Designing a minibinder against nitrogen regulatory protein P-II

The surface covered by the binder is an exposed β-strand and a neighbouring helix of nitrogen regulatory protein P-II from Robiginitomaculum sp. The binder is a 63-residue miniprotein. All structures here are computed, and the effect of each change is judged from a model's rating of the interface, with nothing measured.

Target sequence: MAEFNEKQKKDASMIYNEITATVDVLAMKKVRLSLQKIGVPGISVFQVRGYGERKNFFRRGWMQQSNCVRVFAPEDQTDRIVNAIMDAAHSGMEGDGIIAVNPLSRFYNIRDKKRIDQ

Starting binder: DKEFQAKLLASLLDLDEEEVLEFLNSDPSSEELEDFLRERNKDVDPIRFFRFDDDEFYIRVRF

This is the structural model for those sequences.
């Protein structure tokens, strides 16, 4: 039965998403652990400078640096990942961050020279 | 900003922030930083990281 099962045809049109979240640096440990717990194989972490950040007119305040976490995931895992980040980063206070989900029109693996979302 | 980068790495990888900051202040190479992180993280498989300058920081972490 397994030899007659062409499973790759069933996943040929899987939608992949880019999930990008800005989170407080103090929440990064919990975010990492939460994503690790649900089986996310890895994450990208990088810094961004926000143009929409608050300015402090009377102090030597820099723009507040944001920490970004980026995960690429299939559509059927996206809500789970979003909820894990949301719950891990939520404090109810200003600065908790945002999560954006962007569908990918094309998604490739360079090492394998293959299109992943087909 | 090495201070912020140290705070981020320490939070992300559960490391001692002062130790990370001291190491970053030595201006390590990418390979030296990868070795530093790998030596101190048994639960996370560090793979690659890129450092563009003091104000930008990118790391990929494999679980």
């Amino acid at each position: 039965m397994a030899e007659f099962n062409e499973k790759q045809k069933k996943d040929a049109s899987m939608i992949y998403n880019e999930i990008t979240a800005t989170v407080d640096v103090l929440a990064m440990k919990k975010v990492r652990l939460s994503l690790q717990k649900i089986g996310v194989p890895g994450i990208s972490v990088f810094q961004v400078r926000g143009y929409g950040e608050r300015k402090n007119f009377f102090r030597r305040g820099w723009m507040q640096q944001s920490n970004c976490v980026r995960v690429f995931a299939p559509e059927d895992q996206t809500d789970r990942i979003v909820n894990a980040i949301m719950d891990a980063a939520h404090s109810g206070m200003e600065g908790d961050g945002i999560i954006a989900v962007n569908p990918l029109s094309r998604f490739y693996n360079i090492r394998d020279k293959k299109r992943i979302d087909q | 900003d090495k201070e912020f980068q140290a705070k981020l790495l320490a939070s992300l990888l559960d490391l001692d922030e002062e130790e990370v900051l001291e190491f970053l202040n030595s201006d390590p190479s990418s390979e030296e930083l990868e070795d530093f992180l790998r030596e101190r993280n048994k639960d996370v498989d560090p793979i690659r990281f890129f450092r563009f300058d003091d104000d930008e920081f990118y790391i990929r972490v494999r679980f």

At the start, the binder's second strand pairs with the target strand, with Phe57, Ile59 and Val61 making backbone hydrogen bonds to the target's Gln47, Val45 and Ile43. The binder's first helix lies against target residues including Val25, Met28, Lys29 and Arg32. Each round alters the current lead, the best design so far, and is compared with it.

The first round puts threonine in place of the binder's Ile59, which pairs with and packs against the target's Val45. The variant underperforms in silico and is dropped. The model cannot place it reliably. Threonine suits a strand, but it is smaller and more polar, so it probably makes a poorer partner for valine.

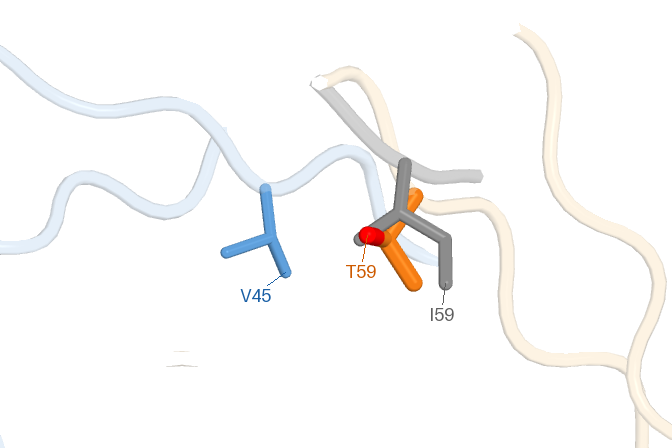
Threonine in place of Ile59 near the target's Val45, with the old side chain gray, the new one orange and target residues blue. The close-ups each come from a single predicted structure, whose polar contacts are dashed; the discussion ignores those that don't recur across predictions.

Next comes arginine in place of Lys7, a first-helix residue resting on the target's Val25. The modelled interface is about as good as before, and the current lead stays. Arginine keeps that contact, although the binder's Phe57 loses its backbone pairing with the target's Gln47. One long, positive side chain seems to serve as well as the other.

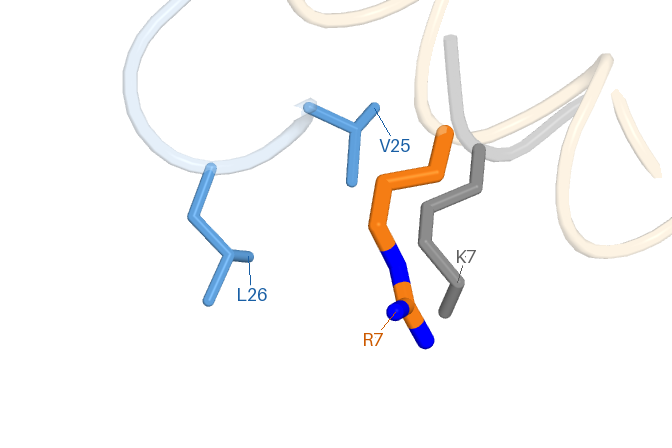
Arginine in place of Lys7, with the target's Val25 and Leu26.

Round three tries leucine in place of Asp43, in a binder loop that only grazes the target's Gln36. This is predicted to diminish binding and is not kept. No dependable pose emerges, and so faint an original contact does not explain the loss.

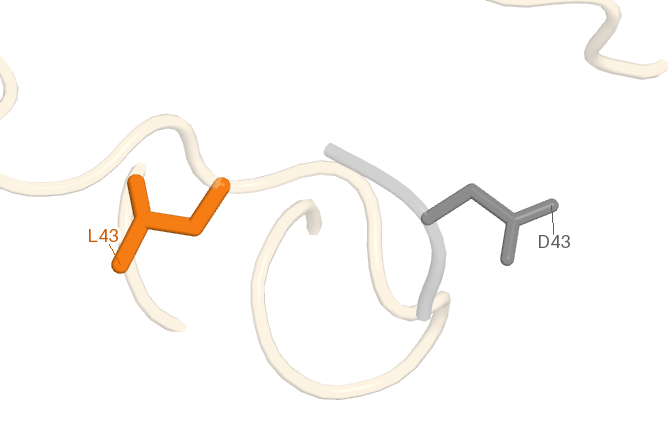
Leucine in place of Asp43, overlaid on the earlier pose, with no target residue near enough to draw.

Round four places tyrosine at the binder's Arg60, on the pairing strand, where arginine packs against the target's Ser44. The modelled interface improves, and this becomes the current lead. Tyrosine reaches the target's Gly42 and Ile43 as well as Ser44, while the binder's Phe4 slips off the target's Val25. A flat ring probably covers the strand well where glycine leaves its backbone exposed.

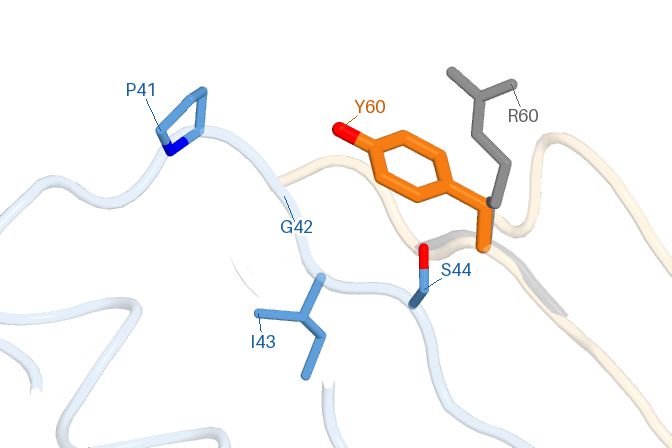
Tyrosine in place of Arg60, with the target's Pro41, Gly42, Ile43 and Ser44.

Round five pairs histidine in place of Leu12 with alanine in place of Asp55. The helix leucine packs against the target's Met28, Arg32 and Val45, and the loop aspartate forms a salt bridge with the target's Arg49. The variant underperforms badly in silico and is discarded. Its placement is uncertain. A polar ring in a greasy site or the loss of a charge pair could each be responsible.

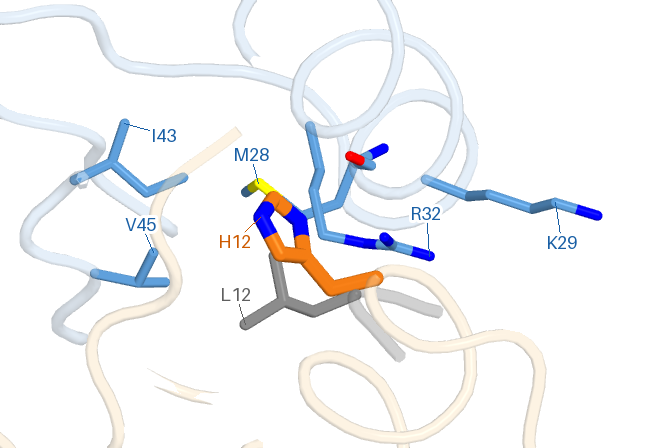
Histidine in place of Leu12, overlaid on the earlier pose, with the target's Met28, Lys29, Arg32, Ile43 and Val45.

Round six tests tyrosine in place of Phe63, the binder's last residue. Phenylalanine sits between the target's helix (Arg32, Leu35, Gln36) and its Pro41, Gly42 and Ile43, with a backbone bond to Pro41. The modelled interface deteriorates sharply, so phenylalanine stays. No convincing pose remains. The only addition is a hydroxyl, which suggests that this pocket lacks room or a hydrogen-bond partner for it.

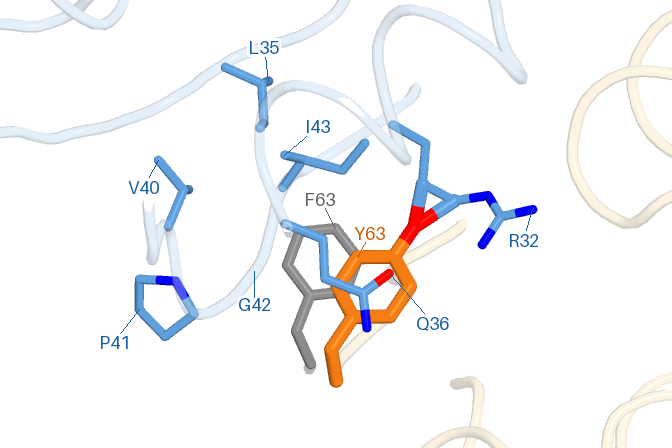
Tyrosine in place of Phe63, with target residues including Arg32, Leu35, Gln36 and Val40.

Round seven combines proline in place of Asp55, the partner of the target's Arg49, with glutamine in place of Tyr58, which hydrogen-bonds to the target's Ser44 and packs against it and Phe46. The pair is predicted to diminish binding greatly and is set aside. The model finds no trustworthy arrangement. Proline cannot form the salt bridge and may distort the loop, while glutamine gives up a ring; their effects cannot be separated.

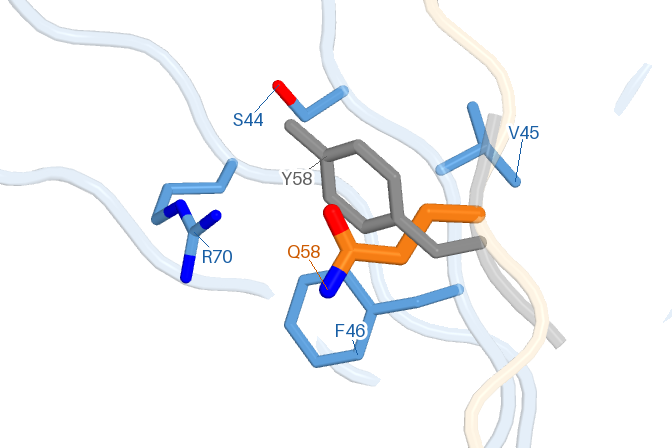
Glutamine in place of Tyr58, with the target's Ser44, Val45, Phe46 and Arg70.

Round eight brings tyrosine in place of Glu56, which just brushes the target's Gln47, and glutamate in place of Tyr58, the neighbour of the target's Ser44 and Phe46. This version outperforms the current lead in silico, and both changes carry forward. Tyr56 packs against the target's Phe46 and Gln47. Glu58 gives up Ser44, still touches Phe46 and gains a salt bridge to the target's Arg70. Either the packing or the charge pair may help, and position 58 evidently can do without a ring.

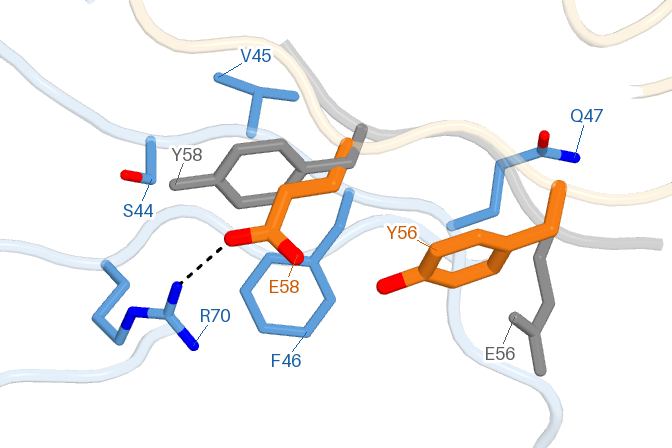
Tyrosine in place of Glu56 and glutamate in place of Tyr58, with target residues including Phe46, Gln47 and Arg70.

Round nine has aspartate in place of Leu8 and glutamine in place of Asn41. The helix leucine nestles among the target's Val25, Met28, Val45 and Asn67, whereas the loop asparagine hardly meets the target's Arg32. Predicted binding falls steeply, and neither change is kept. The complex has no reliable pose. Burying a charge in a hydrophobic patch is the likelier cause, though it is not tested alone.

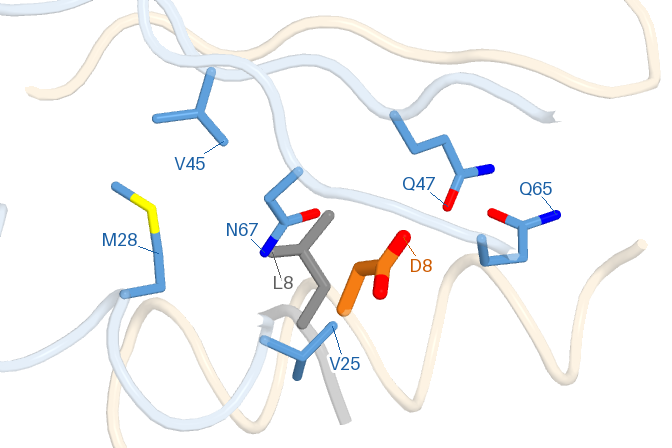
Aspartate in place of Leu8, with target residues including Val25, Met28, Val45 and Asn67.

Round ten puts glutamate in place of the binder's Asp1, which has no lasting contact with the target. The variant underperforms in silico, and aspartate is retained. Glutamate makes no steady contact either, and the binder's Tyr56 gains a backbone hydrogen bond to the target's Gln47. The contacts do not account for the decline.

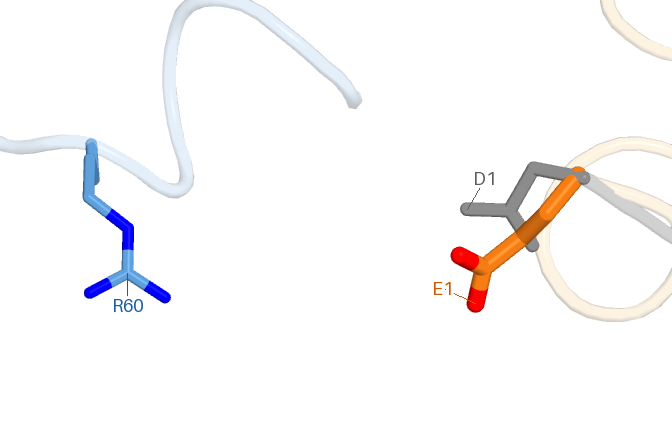
Glutamate in place of Asp1, with the target's Arg60.

Round eleven tries leucine in place of Phe63, in the pocket lined by the target's Arg32, Leu35, Gln36, Pro41, Gly42 and Ile43. The change is predicted to boost binding and joins the current lead. Leucine keeps the helix contacts and the backbone bond to Pro41, and trades the other packing for the target's Val40. Taken with the tyrosine result, this suggests a pocket that prefers a compact, nonpolar side chain.

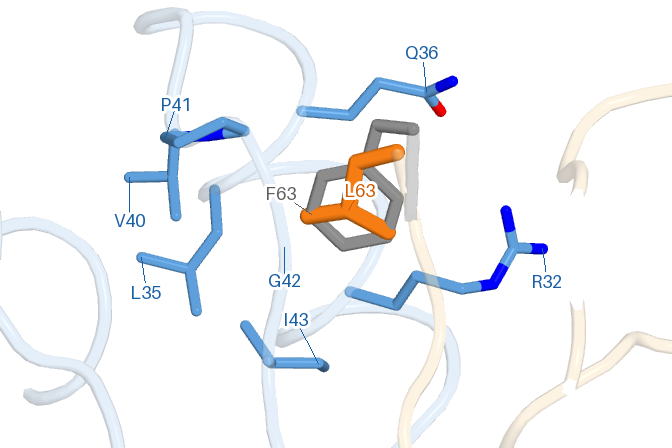
Leucine in place of Phe63, with target residues including Arg32, Leu35, Gln36 and Val40.

Round twelve alters the first helix, with threonine in place of Gln5, which hydrogen-bonds to the target's Gln47, and glutamine in place of Ser11, which bonds to the backbone of the target's Val25 and Lys29. The modelled interface deteriorates, and the current lead stands. Thr5 keeps its bond, but Gln11 only packs against Val25. Elsewhere the binder's Phe4 and Leu8 gain contacts, while its Asp14, Asp43 and Tyr56 lose some. A longer side chain at 11 may disturb the close approach of the helices, though threonine could contribute.

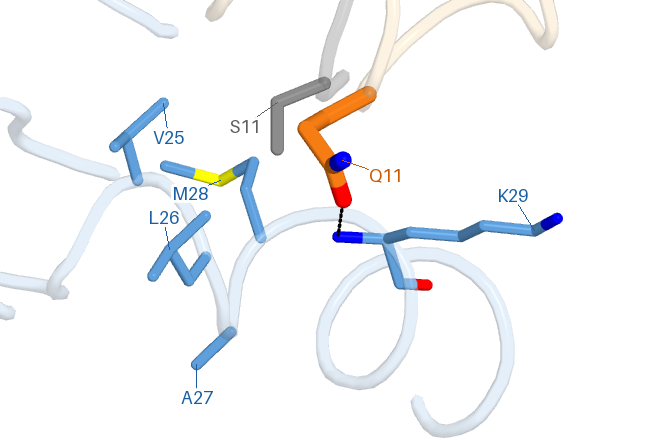
Glutamine in place of Ser11, with the target's Val25 through Lys29.

Round thirteen introduces tyrosine in place of both Phe4 and Phe57. The helix residue packs against the target's Gln47, Gln65 and Ser66, and the strand residue pairs with and rests on Gln47. In silico the variant underperforms by a wide margin and is dropped. Its position on the target is unresolved. Either added hydroxyl might crowd the region around Gln47.

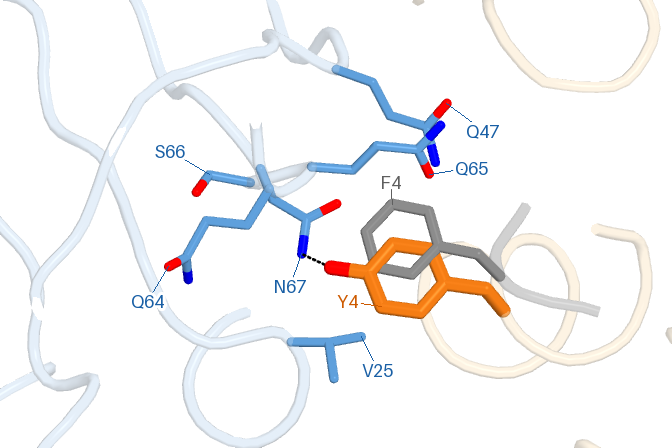
Tyrosine in place of Phe4, with target residues including Gln47, Gln65 and Ser66.

Round fourteen uses arginine in place of Leu12, which lies on the target's Met28, Arg32 and Val45, and serine in place of Asp43, now making a backbone hydrogen bond to the target's Gln36. The modelled interface deteriorates severely, and both are rejected. No credible pose is found. Arginine would bring a bulky positive group into a nonpolar site beside the target's Arg32, but the loop change may also matter, as leucine there was unfavorable alone.

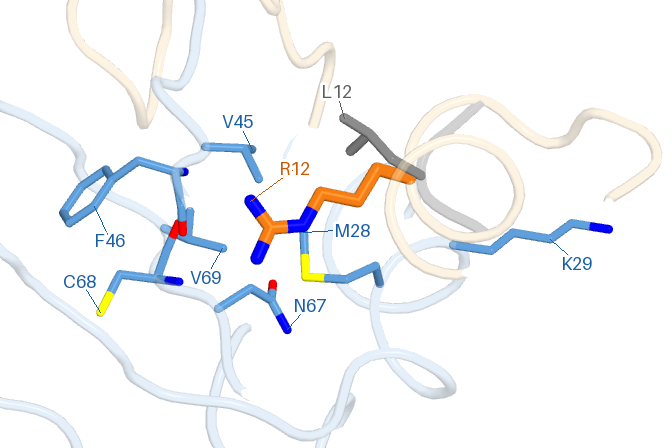
Arginine in place of Leu12, overlaid on the earlier pose, with target residues including Met28, Lys29 and Val45.

Round fifteen sets histidine in place of Phe4, against the target's Gln47, Gln65 and Ser66, and serine in place of Ile59, against its Val45. Together they are predicted to diminish binding drastically, so the current lead is unchanged. The model cannot settle on a pose. Serine plausibly repeats the loss of hydrophobic packing suspected with threonine, although histidine's share is unknown.

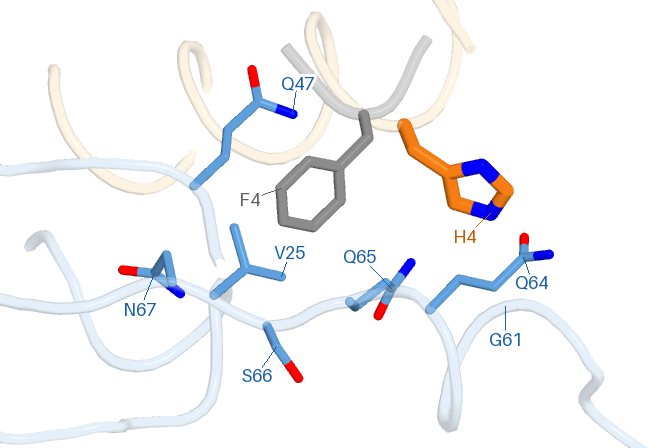
Histidine in place of Phe4, with target residues including Gln47, Gln65 and Ser66.

Round sixteen puts glutamate in place of Phe4, beside the target's Gln47, Gln65 and Ser66, and in place of Tyr56, which lies on its Phe46 and Gln47. The variant outperforms the current lead in silico and replaces it. Glu4 makes a backbone hydrogen bond to Gln47 and touches Gln65, while the restored Glu56 only skims the target's Gln47 and Arg49. The binder's Leu8 gains packing on the target's Met28 and Gln47, and its Gln5, Lys7 and Phe57 lose some contacts. Glutamate may suit this polar rim, but neither change can be credited alone. That Tyr56 can go hints that Glu58 mattered more in round eight.

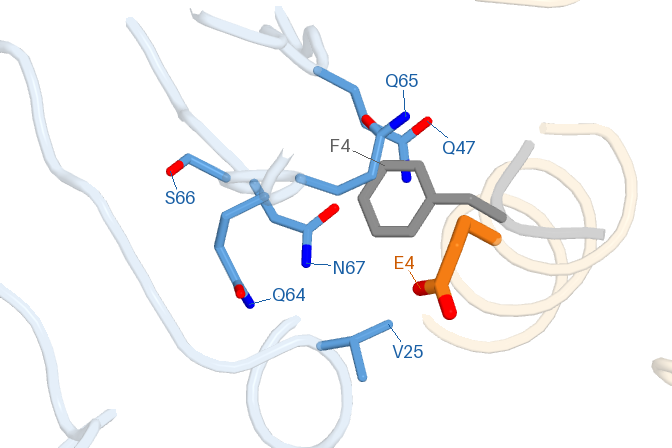
Glutamate in place of Phe4, with target residues including Gln47, Gln65 and Ser66.

This design is the best overall. It differs from the start by Glu4, Glu58, Tyr60 and Leu63, far outperforms it in silico, and has a confidently predicted interface.

Final binder: DKEEQAKLLASLLDLDEEEVLEFLNSDPSSEELEDFLRERNKDVDPIRFFRFDDDEFEIYVRL

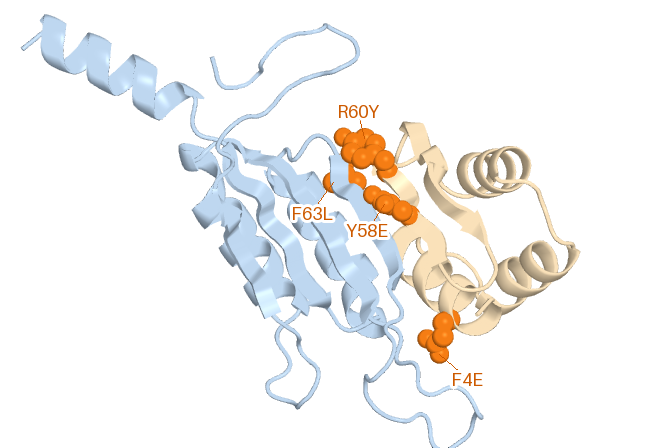
The final complex, with the target pale blue, the binder pale orange and the side chains that differ from the start as orange spheres.

For this target, the predictions favor a binder strand paired through positions 57, 59 and 61 with the target's Gln47, Val45 and Ile43. They favor hydrophobic isoleucine at binder position 59, tyrosine at 60 over the target's Gly42 and Ile43, and compact leucine at 63 near its Leu35 and Val40. Leucines at binder positions 8 and 12 cover the target's Met28 and Val45, and small Ser11 bonds to the target helix backbone, though these were varied only in paired changes. Around this core, the best model uses the binder's acidic Asp14, Asp55 and Glu58 to meet the target's Lys29, Arg49 and Arg70, and needs no ring at binder position 4 or 56.

The predictions argue against small polar residues at binder position 59, tyrosine at 63 and leucine at 43. Less certainly, they disfavor polar or charged groups at 8 and 12, a long side chain at 11, and removing the acid at 55.